Designing an antibody against a Clostridium DUF2922 protein

The surface this antibody covers is made of a strand, one face of a helix and the neighbouring loops of a DUF2922 domain-containing protein from Clostridium. The binder is an Fv, with chains VH and VL, each numbered sequentially. All structures and binding effects here come from computation, and none has been measured.

The target sequence: MSNILSISFITSNGSKASLSIADVRENITKEEIENLMNLIIRKGYFETKNGSLIAINAAKIVKKEENKVI

The starting antibody: VH: QVQLVESGGGVVRPGRSLRLSCAASGFTFSSYNMNWVRQAPGKGLEWVAYIRYGGSEKYYRDSVKGRFTISRDDSKNTLYLQMNSLRTEDTAVYYCARDMGIVLEPDEELSVLEVWGLGTTVTVSS VL: DIVMTQSPLSLSVTPGEPASISCRSSQSLLSSNGRISLDWYLQKPGHSPQLLIYLISLRASGVPDRFSGSGSGTEYTLKISRVEAEDVGVYYCMQDFGKSLTFGQGTKLEIK

Co-folded model of the target and the binder:
């Protein structure tokens, strides 16, 4: 089983940008995710071709389970 | 359980070649970017090379460009490092590492060395 | 040409006390490409390195919550709120600045 954290932001030109993190801790908390997203916005650590990341859009965790049948 | 096991290290003279292997198990090897990192005796960690899943992109530290080649065989779940024209400063323990791969759309991946192998020792001496 | 400078290079801590390790980059990670990829790794004596913290502040699987990371600009910090005997080893910071990964020189943590 793997957990994929997908977080997305609004860029300064109005587009969206995503950060995808495979294999996050199963017990990662909403608070940890929000703190990271706000750190990214406040410090401007990611610059994209569509500008800086200026606002939170969404965060989700996708759980992937594969059962090999053959 | 996720596991990486390096092999192929040894003692060689300067100018010779070695090929390192890293056998992967417990995960879908073909889906992951992979790295080699080395550590000279008594020294810190030094990144060596990167290969993207599918083998489409490869990057190297400057000091090994043209001498080392990273490759992968997904059918054998094996990562390789071909090391040519070895120098005494290449003496180190070599680790393979599975990259978590953080994707920043639209353009970027960032490396995180999530899982490390056991290491194999390369000694280049005259 | 990013250089990652760690301080202190060696640290001796009484069990149960906090520890703090700093990592300074020679350039802001907010350069023209605007990237954050600062990780912390621990190499215990006789073992391979292991990931502790990535993206400045996220703990890897199995890492106790007494480990935390913070920082901004050129200065990054790993904190251990209460050092235990199992925390002995060498701590490395690492950044990904595009096509190059760079480790700090390491900080050796010992128990008094």
């Amino acid at each position: 089983m793997s957990n994929i954290l997908s977080i997305s932001f609004i860029t300064s030109n109005g587009s969206k940008a995503s950060l995808s993190i495979a294999d996050v801790r199963e017990n990662i908390t909403k608070e940890e995710i929000e703190n990271l997203m706000n750190l990214i916005i406040r410090k401007g650590y990611f610059e994209t071709k569509n500008g800086s990341l200026i606002a939170i859009n969404a965060a989700k965790i996708v759980k992937k389970e594969e059962n090999k049948v053959i | 359980q996720v596991q990486l096991v390096e092999s192929g290290g040894g003692v060689v003279r300067p100018g010779r070649s070695l090929r390192l292997s890293c056998a992967a198990s417990g995960f879908t090897f073909s889906s992951y970017n992979m790295n080699w990192v080395r550590q000279a005796p008594g020294k810190g960690l030094e990144w060596v090379a990167y290969i993207r899943y599918g083998g489409s992109e490869k990057y190297y530290r400057d000091s090994v460009k043209g001498r080392f080649t990273i490759s992968r065989d997904d059918s054998k779940n094996t990562l390789y490092l071909q090391m040519n024209s070895l120098r005494t400063e290449d003496t180190a323990v070599y680790y393979c590492a599975r990259d978590m791969g953080i994707v920043l759309e639209p353009d970027e991946e960032l490396s995180v060395l999530e899982v490390w192998g056991l290491g194999t020792t390369v000694t280049v001496s005259s | 040409d990013i250089v990652m400078t760690q301080s202190p290079l060696s640290l001796s801590v009484t069990p149960g006390e906090p520890a703090s390790i700093s990592c300074r980059s020679s350039q802001s990670l907010l350069s023209s490409n605007g990237r954050i990829s600062l990780d912390w790794y621990l190499q215990k004596p006789g073992h391979s390195p292991q990931l502790l913290i990535y993206l400045i502040s996220l703990r890897a699987s199995g890492v106790p919550d007494r480990f935390s990371g913070s920082g901004s600009g050129t200065e990054y910090t790993l904190k251990i709120s209460r050092v235990e005997a199992e925390d002995v080893g060498v701590y490395y910071c690492m950044q990904d600045f595009g096509k190059s990964l760079t480790f700090g020189q390491g900080t050796k943590l010992e128990i008094k």

Each round mutates the parent sequence, meaning the best design so far, and is judged against it.

Q: What happens with serine in place of VH Glu105, in CDR-H3, and tyrosine in place of VL Arg35, in CDR-L1?

A: Predicted binding is weaker. Both mutations remove a charge, but neither the start nor this variant can be placed reliably on the target, so contacts offer no explanation.

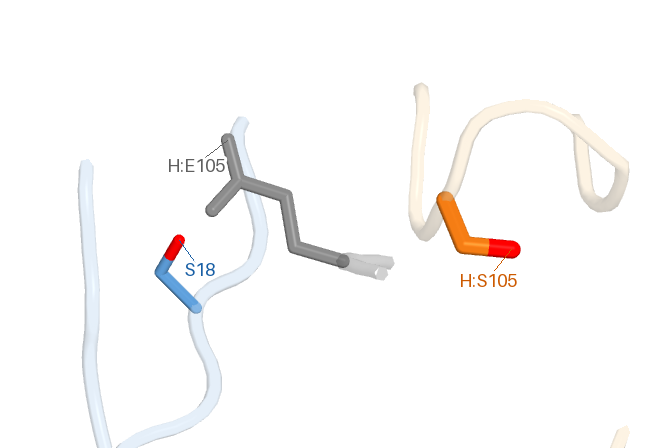
Serine (orange) in place of VH Glu105 (gray), with target Ser18 (blue). The close-ups each come from a single predicted structure, whose polar contacts are dashed; the discussion ignores those that don't recur across predictions.

Q: What about leucine in place of VL Arg35, alone?

A: Predicted affinity is about the same. Trading this charge for a hydrophobic side chain leaves the binding geometry unresolved, and the parent sequence stays.

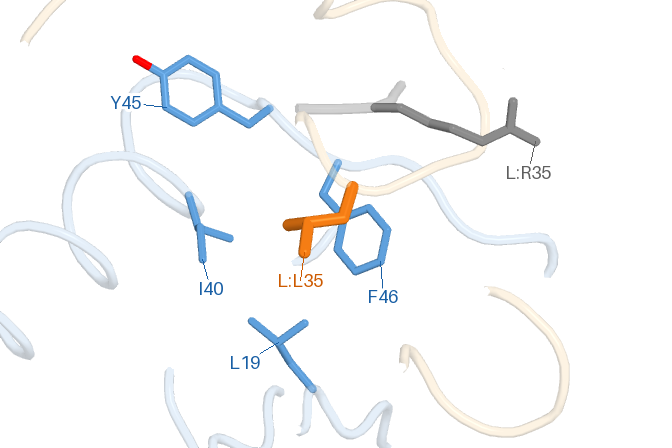
Leucine in place of VL Arg35, with target Leu19, Ile40, Tyr45 and Phe46.

Q: How does isoleucine in place of VL Leu55, in CDR-L2, fare?

A: It is predicted to impair binding. The side chain keeps its size but branches nearer the backbone, so shape may matter, although there is no dependable structure to check.

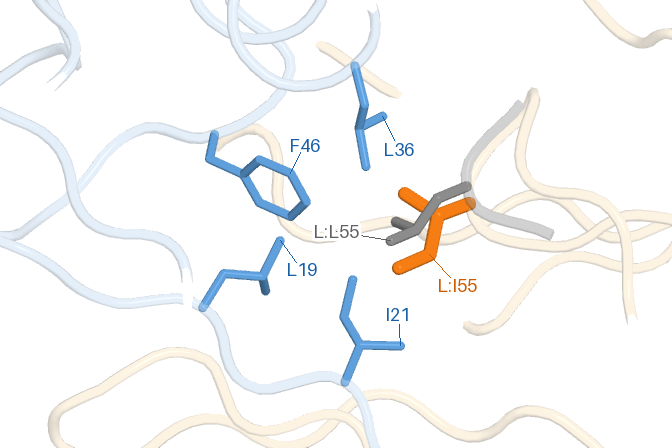
Isoleucine in place of VL Leu55, with target Leu19, Ile21, Leu36 and Phe46.

Q: What does phenylalanine in place of VH Leu110, in CDR-H3, do?

A: Predicted binding hardly changes. The antibody's placement remains uncertain, and the mutation is not kept.

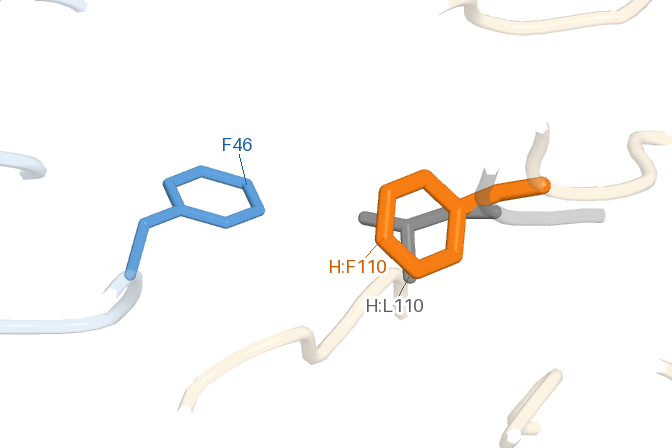
Phenylalanine in place of VH Leu110, with target Phe46.

Q: And phenylalanine in place of VH Leu104, in the same loop?

A: The modelled interface improves, and this becomes the parent sequence. A well-defined complex now emerges, with the ring against target Ser18, Leu19, Phe46, Thr48 and Leu53. A broad aromatic side chain probably fills this largely hydrophobic site between strand and loop more fully than leucine.

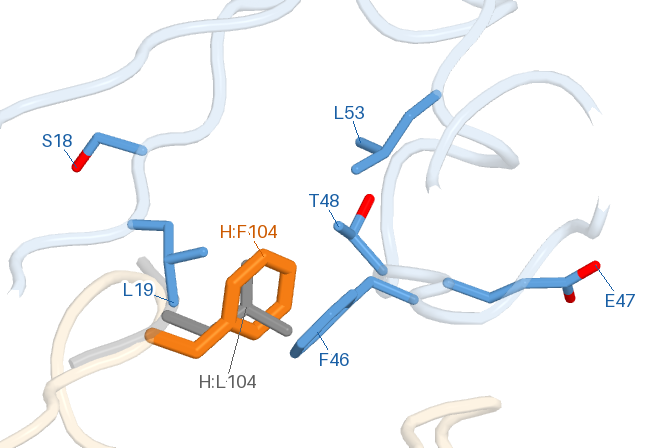
Phenylalanine in place of VH Leu104, with target Ser18, Leu19, Phe46, Thr48 and Leu53.

Q: What follows from alanine in place of VL Tyr54, a framework residue?

A: Predicted affinity is far lower. In the parent sequence the tyrosine rests on target Ile21, and with alanine the complex is no longer well defined. A methyl group presumably cannot supply the ring's packing, so tyrosine stays.

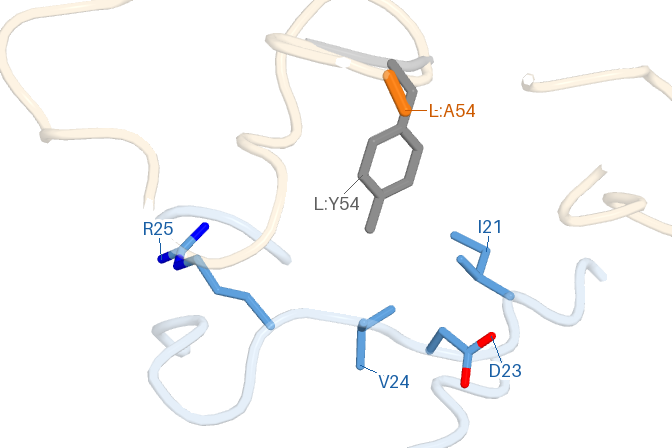
Alanine in place of VL Tyr54, overlaid on the parent's pose, with target Ile21, Asp23, Val24 and Arg25.

Q: Suppose we put leucine in place of VH Glu114, in CDR-H3, and asparagine in place of VL Arg35?

A: This variant is expected to be a much stronger binder, and both mutations carry forward. VH Glu114 holds a negative charge against target Asp23, whereas leucine only grazes it, plausibly relieving repulsion. VL Asn35 lies against target Tyr45, giving up arginine's backbone hydrogen bond to that residue and its contact with target Phe46.

Elsewhere, VH Phe104 reaches target Ala17 and VL Leu58 reaches target Ile28, while VL Ile56 leaves target Leu39 and VL Gly71 loses its hydrogen bond to target Tyr45. Neither mutation can be credited alone.

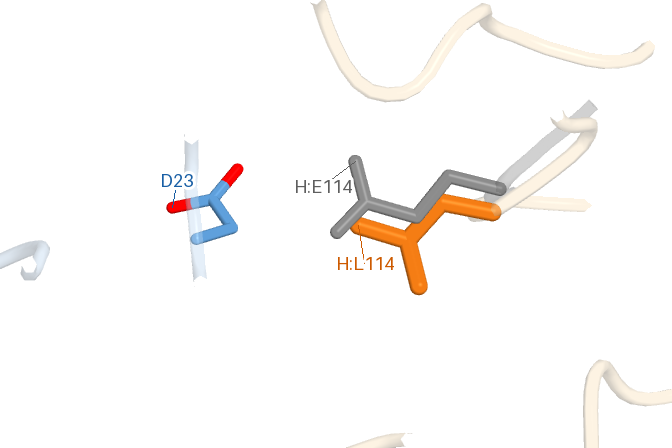
Leucine in place of VH Glu114, with target Asp23.

Q: What comes of leucine in place of VH Phe104 together with phenylalanine in place of VL Tyr54?

A: Predicted binding is much weaker, and the pair is dropped. The parent's rings meet the target's strand-and-loop site and Ile21 respectively, but the variant has no trustworthy placement. The earlier comparison at VH 104 makes that lost ring a likely cause, though the missing tyrosine hydroxyl may contribute.

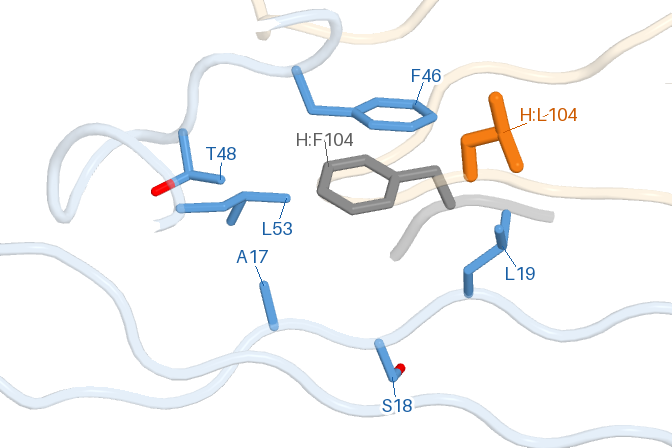
Leucine in place of VH Phe104, overlaid on the parent's pose, with target Leu19, Phe46, Thr48 and Leu53.

Q: How about isoleucine in place of VL Ser57, in CDR-L2?

A: It is predicted to improve binding and joins the parent sequence. Serine scarcely reaches target Leu36, while isoleucine lies across Asn35, Leu36 and Leu39 of the target helix, whose leucines probably favor a larger, nonpolar partner. VL Ile56 also regains target Leu39, although VL Leu58 leaves target Ile28 and VL Gly73 loses a hydrogen bond to target Tyr45.

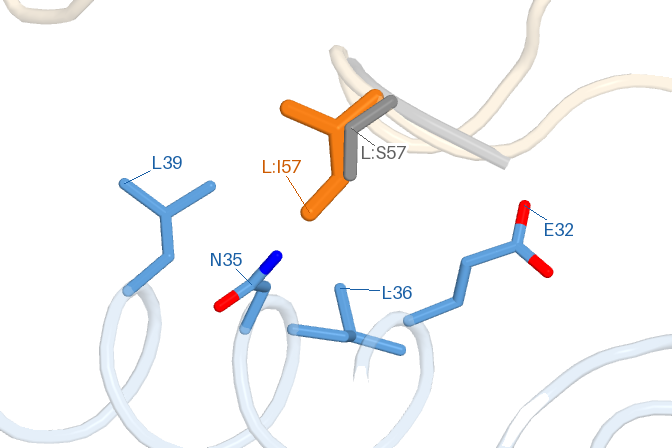
Isoleucine in place of VL Ser57, with target Glu32, Asn35, Leu36 and Leu39.

Q: What would you expect from aspartate in place of VL Asn33, in CDR-L1, with tryptophan in place of VL Leu55?

A: The modelled interface deteriorates, so neither is kept. Aspartate lacks asparagine's hydrogen bond to the backbone of target Glu47 and merely brushes target Tyr45. Tryptophan keeps target Ile21 but exchanges Leu36 for Leu19 and Phe46. VH Pro106 gains target Thr48, yet VH Phe104 loses target Ala17 and VL Tyr54 loses target Ile21. The bulky ring may displace its neighbours, but either mutation could be responsible.

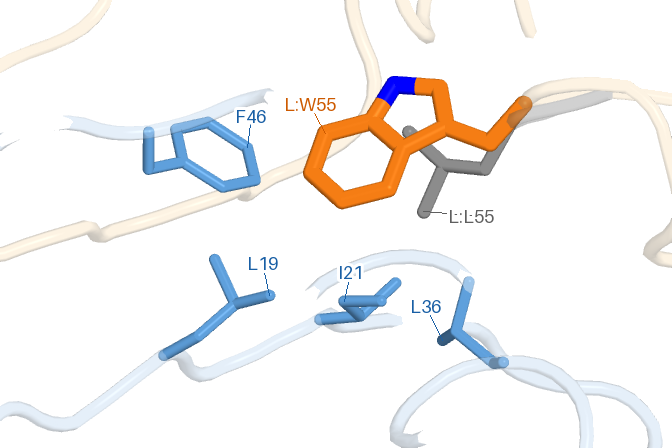
Tryptophan in place of VL Leu55, with target Leu19, Ile21, Leu36 and Phe46.

Q: Within CDR-H3, what is the effect of lysine in place of VH Met100 and leucine in place of VH Glu105?

A: Predicted affinity is lower, and the parent sequence stands. Where methionine skims the target, lysine forms hydrogen bonds to the backbone of target Ala22 and Asp23. Leucine keeps the backbone bond to target Ser18 and shifts its packing to target Ala17 and Thr48. These contacts do not explain the decline.

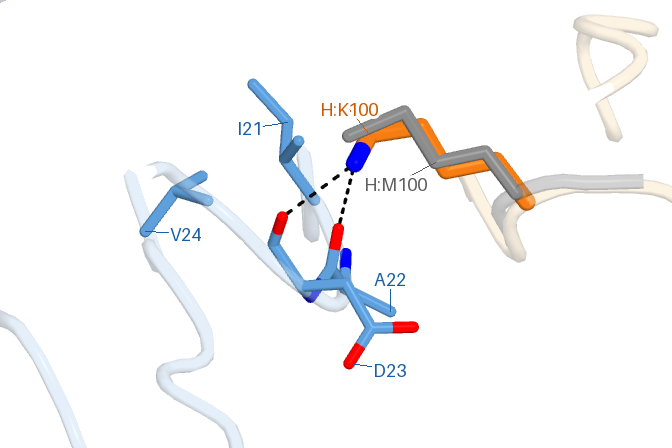
Lysine in place of VH Met100, with target Ile21, Ala22, Asp23 and Val24.

Q: What about proline in place of VH Glu105 with aspartate in place of VL Leu55?

A: The pair is predicted to impair binding severely and is discarded. No reliable complex remains. Proline lacks an amide hydrogen and could disrupt backbone pairing with target Ser18, while aspartate puts a charge where leucine meets target Ile21 and Leu36. Either might account for the loss.

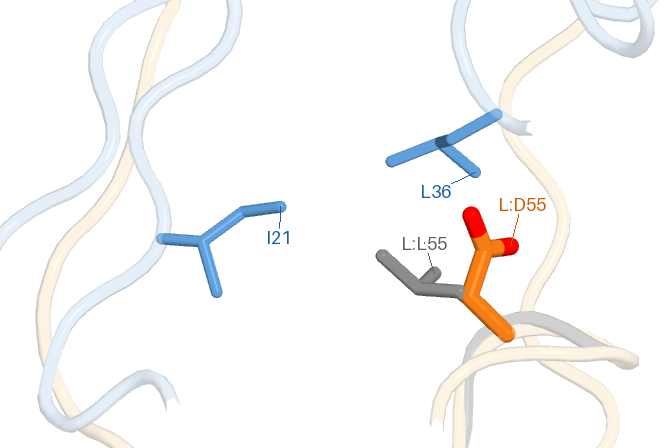
Aspartate in place of VL Leu55, overlaid on the parent's pose, with target Ile21 and Leu36.

Q: How do threonine in place of VH Val103 and glycine in place of VH Pro106, both in CDR-H3, fare?

A: Predicted binding is stronger, and both enter the parent sequence. Threonine keeps valine's backbone hydrogen bond with target Ser20, and neither proline nor glycine touches the target consistently. The gains appear nearby, where VH Met100 settles against target Ala22 and VH Ile102 against target Leu19. Perhaps the loop fits the strand more easily, though the two mutations' shares are unknown.

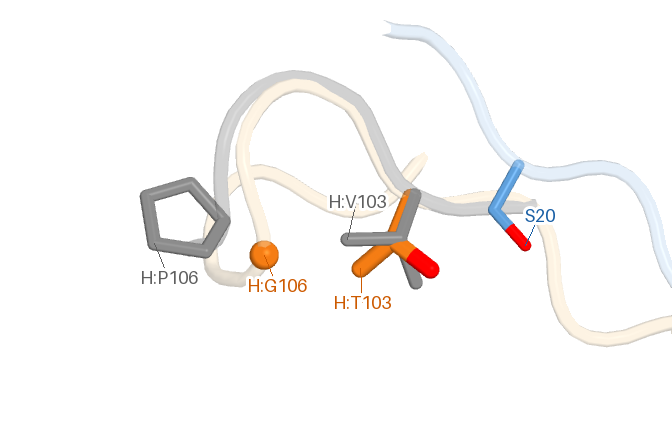
Threonine in place of VH Val103 and glycine in place of VH Pro106, with target Ser20.

Q: What happens with isoleucine in place of VH Phe104 and valine in place of VL Ile36, in CDR-L1?

A: This is expected to be a far weaker binder and is set aside. VH Ile104 retains only target Leu19 and Phe46 from the ring's site. VL Val36 loses target Ile40 and hardly reaches Tyr45 and Phe46, and VH Ile102 slips off target Leu19. Both smaller side chains probably leave hydrophobic surface poorly covered, despite new contacts from VL Leu30 and Asn35.

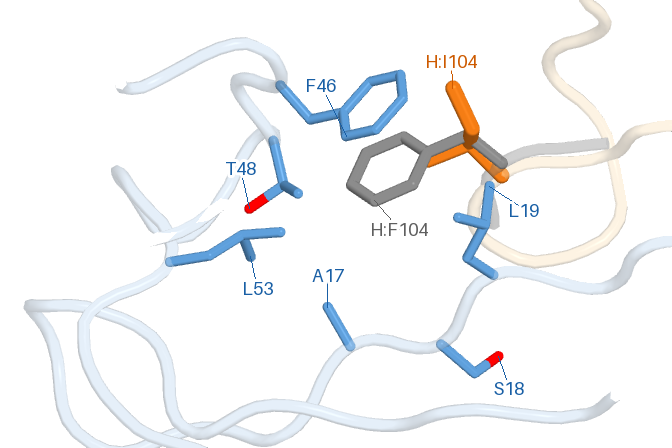
Isoleucine in place of VH Phe104, with target Ala17, Ser18, Leu19, Phe46, Thr48 and Leu53.

Q: What does tyrosine in place of VL Asn33 do?

A: Predicted affinity is essentially unchanged, and asparagine stays. Tyrosine preserves the contact with target Phe46 but loses the hydrogen bond to the target's Glu47 backbone, suggesting that this bond is dispensable or that the ring compensates.

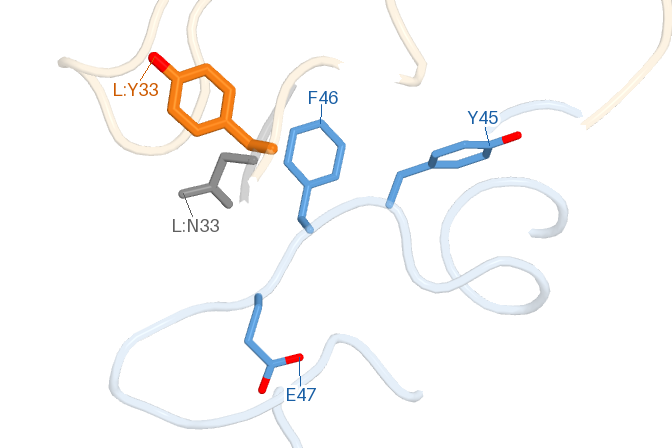
Tyrosine in place of VL Asn33, with target Tyr45, Phe46 and Glu47.

The best design overall carries VH Thr103, Phe104, Gly106 and Leu114 with VL Asn35 and Ile57. Its complex is confidently modelled, and its predicted binding is far stronger than the start's.

Its sequence: VH: QVQLVESGGGVVRPGRSLRLSCAASGFTFSSYNMNWVRQAPGKGLEWVAYIRYGGSEKYYRDSVKGRFTISRDDSKNTLYLQMNSLRTEDTAVYYCARDMGITFEGDEELSVLLVWGLGTTVTVSS VL: DIVMTQSPLSLSVTPGEPASISCRSSQSLLSSNGNISLDWYLQKPGHSPQLLIYLIILRASGVPDRFSGSGSGTEYTLKISRVEAEDVGVYYCMQDFGKSLTFGQGTKLEIK

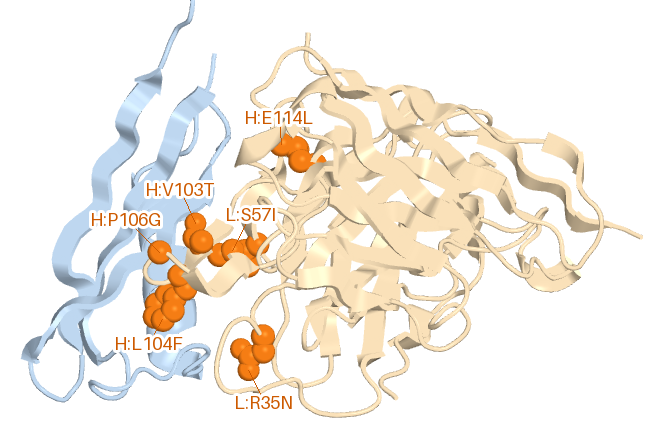
The final complex, with the target pale blue, the binder pale orange and the mutated side chains as orange spheres.

What does this target want from a binder? The predictions favor a CDR-H3 whose backbone pairs with target Ser18, Ser20 and Ala22, with phenylalanine at VH 104 between strand and loop. They favor tyrosine at VL 54 and leucine at VL 55 over target Ile21, and isoleucine at VL 57 against the helix. With less certainty, since these mutations come in pairs, they favor isoleucine at VL 36, an uncharged VH 114 alongside VL Asn35, and VH Thr103 with Gly106. The model also has salt bridges from VH Arg98 to target Asp23 and from VL Arg59 to target Glu32, neither tested by mutation.

The predictions argue against an aliphatic residue at VH 104, truncating VL Tyr54 or reshaping VL Leu55, and, more tentatively, against an acid beside target Asp23 or a proline where the backbones pair.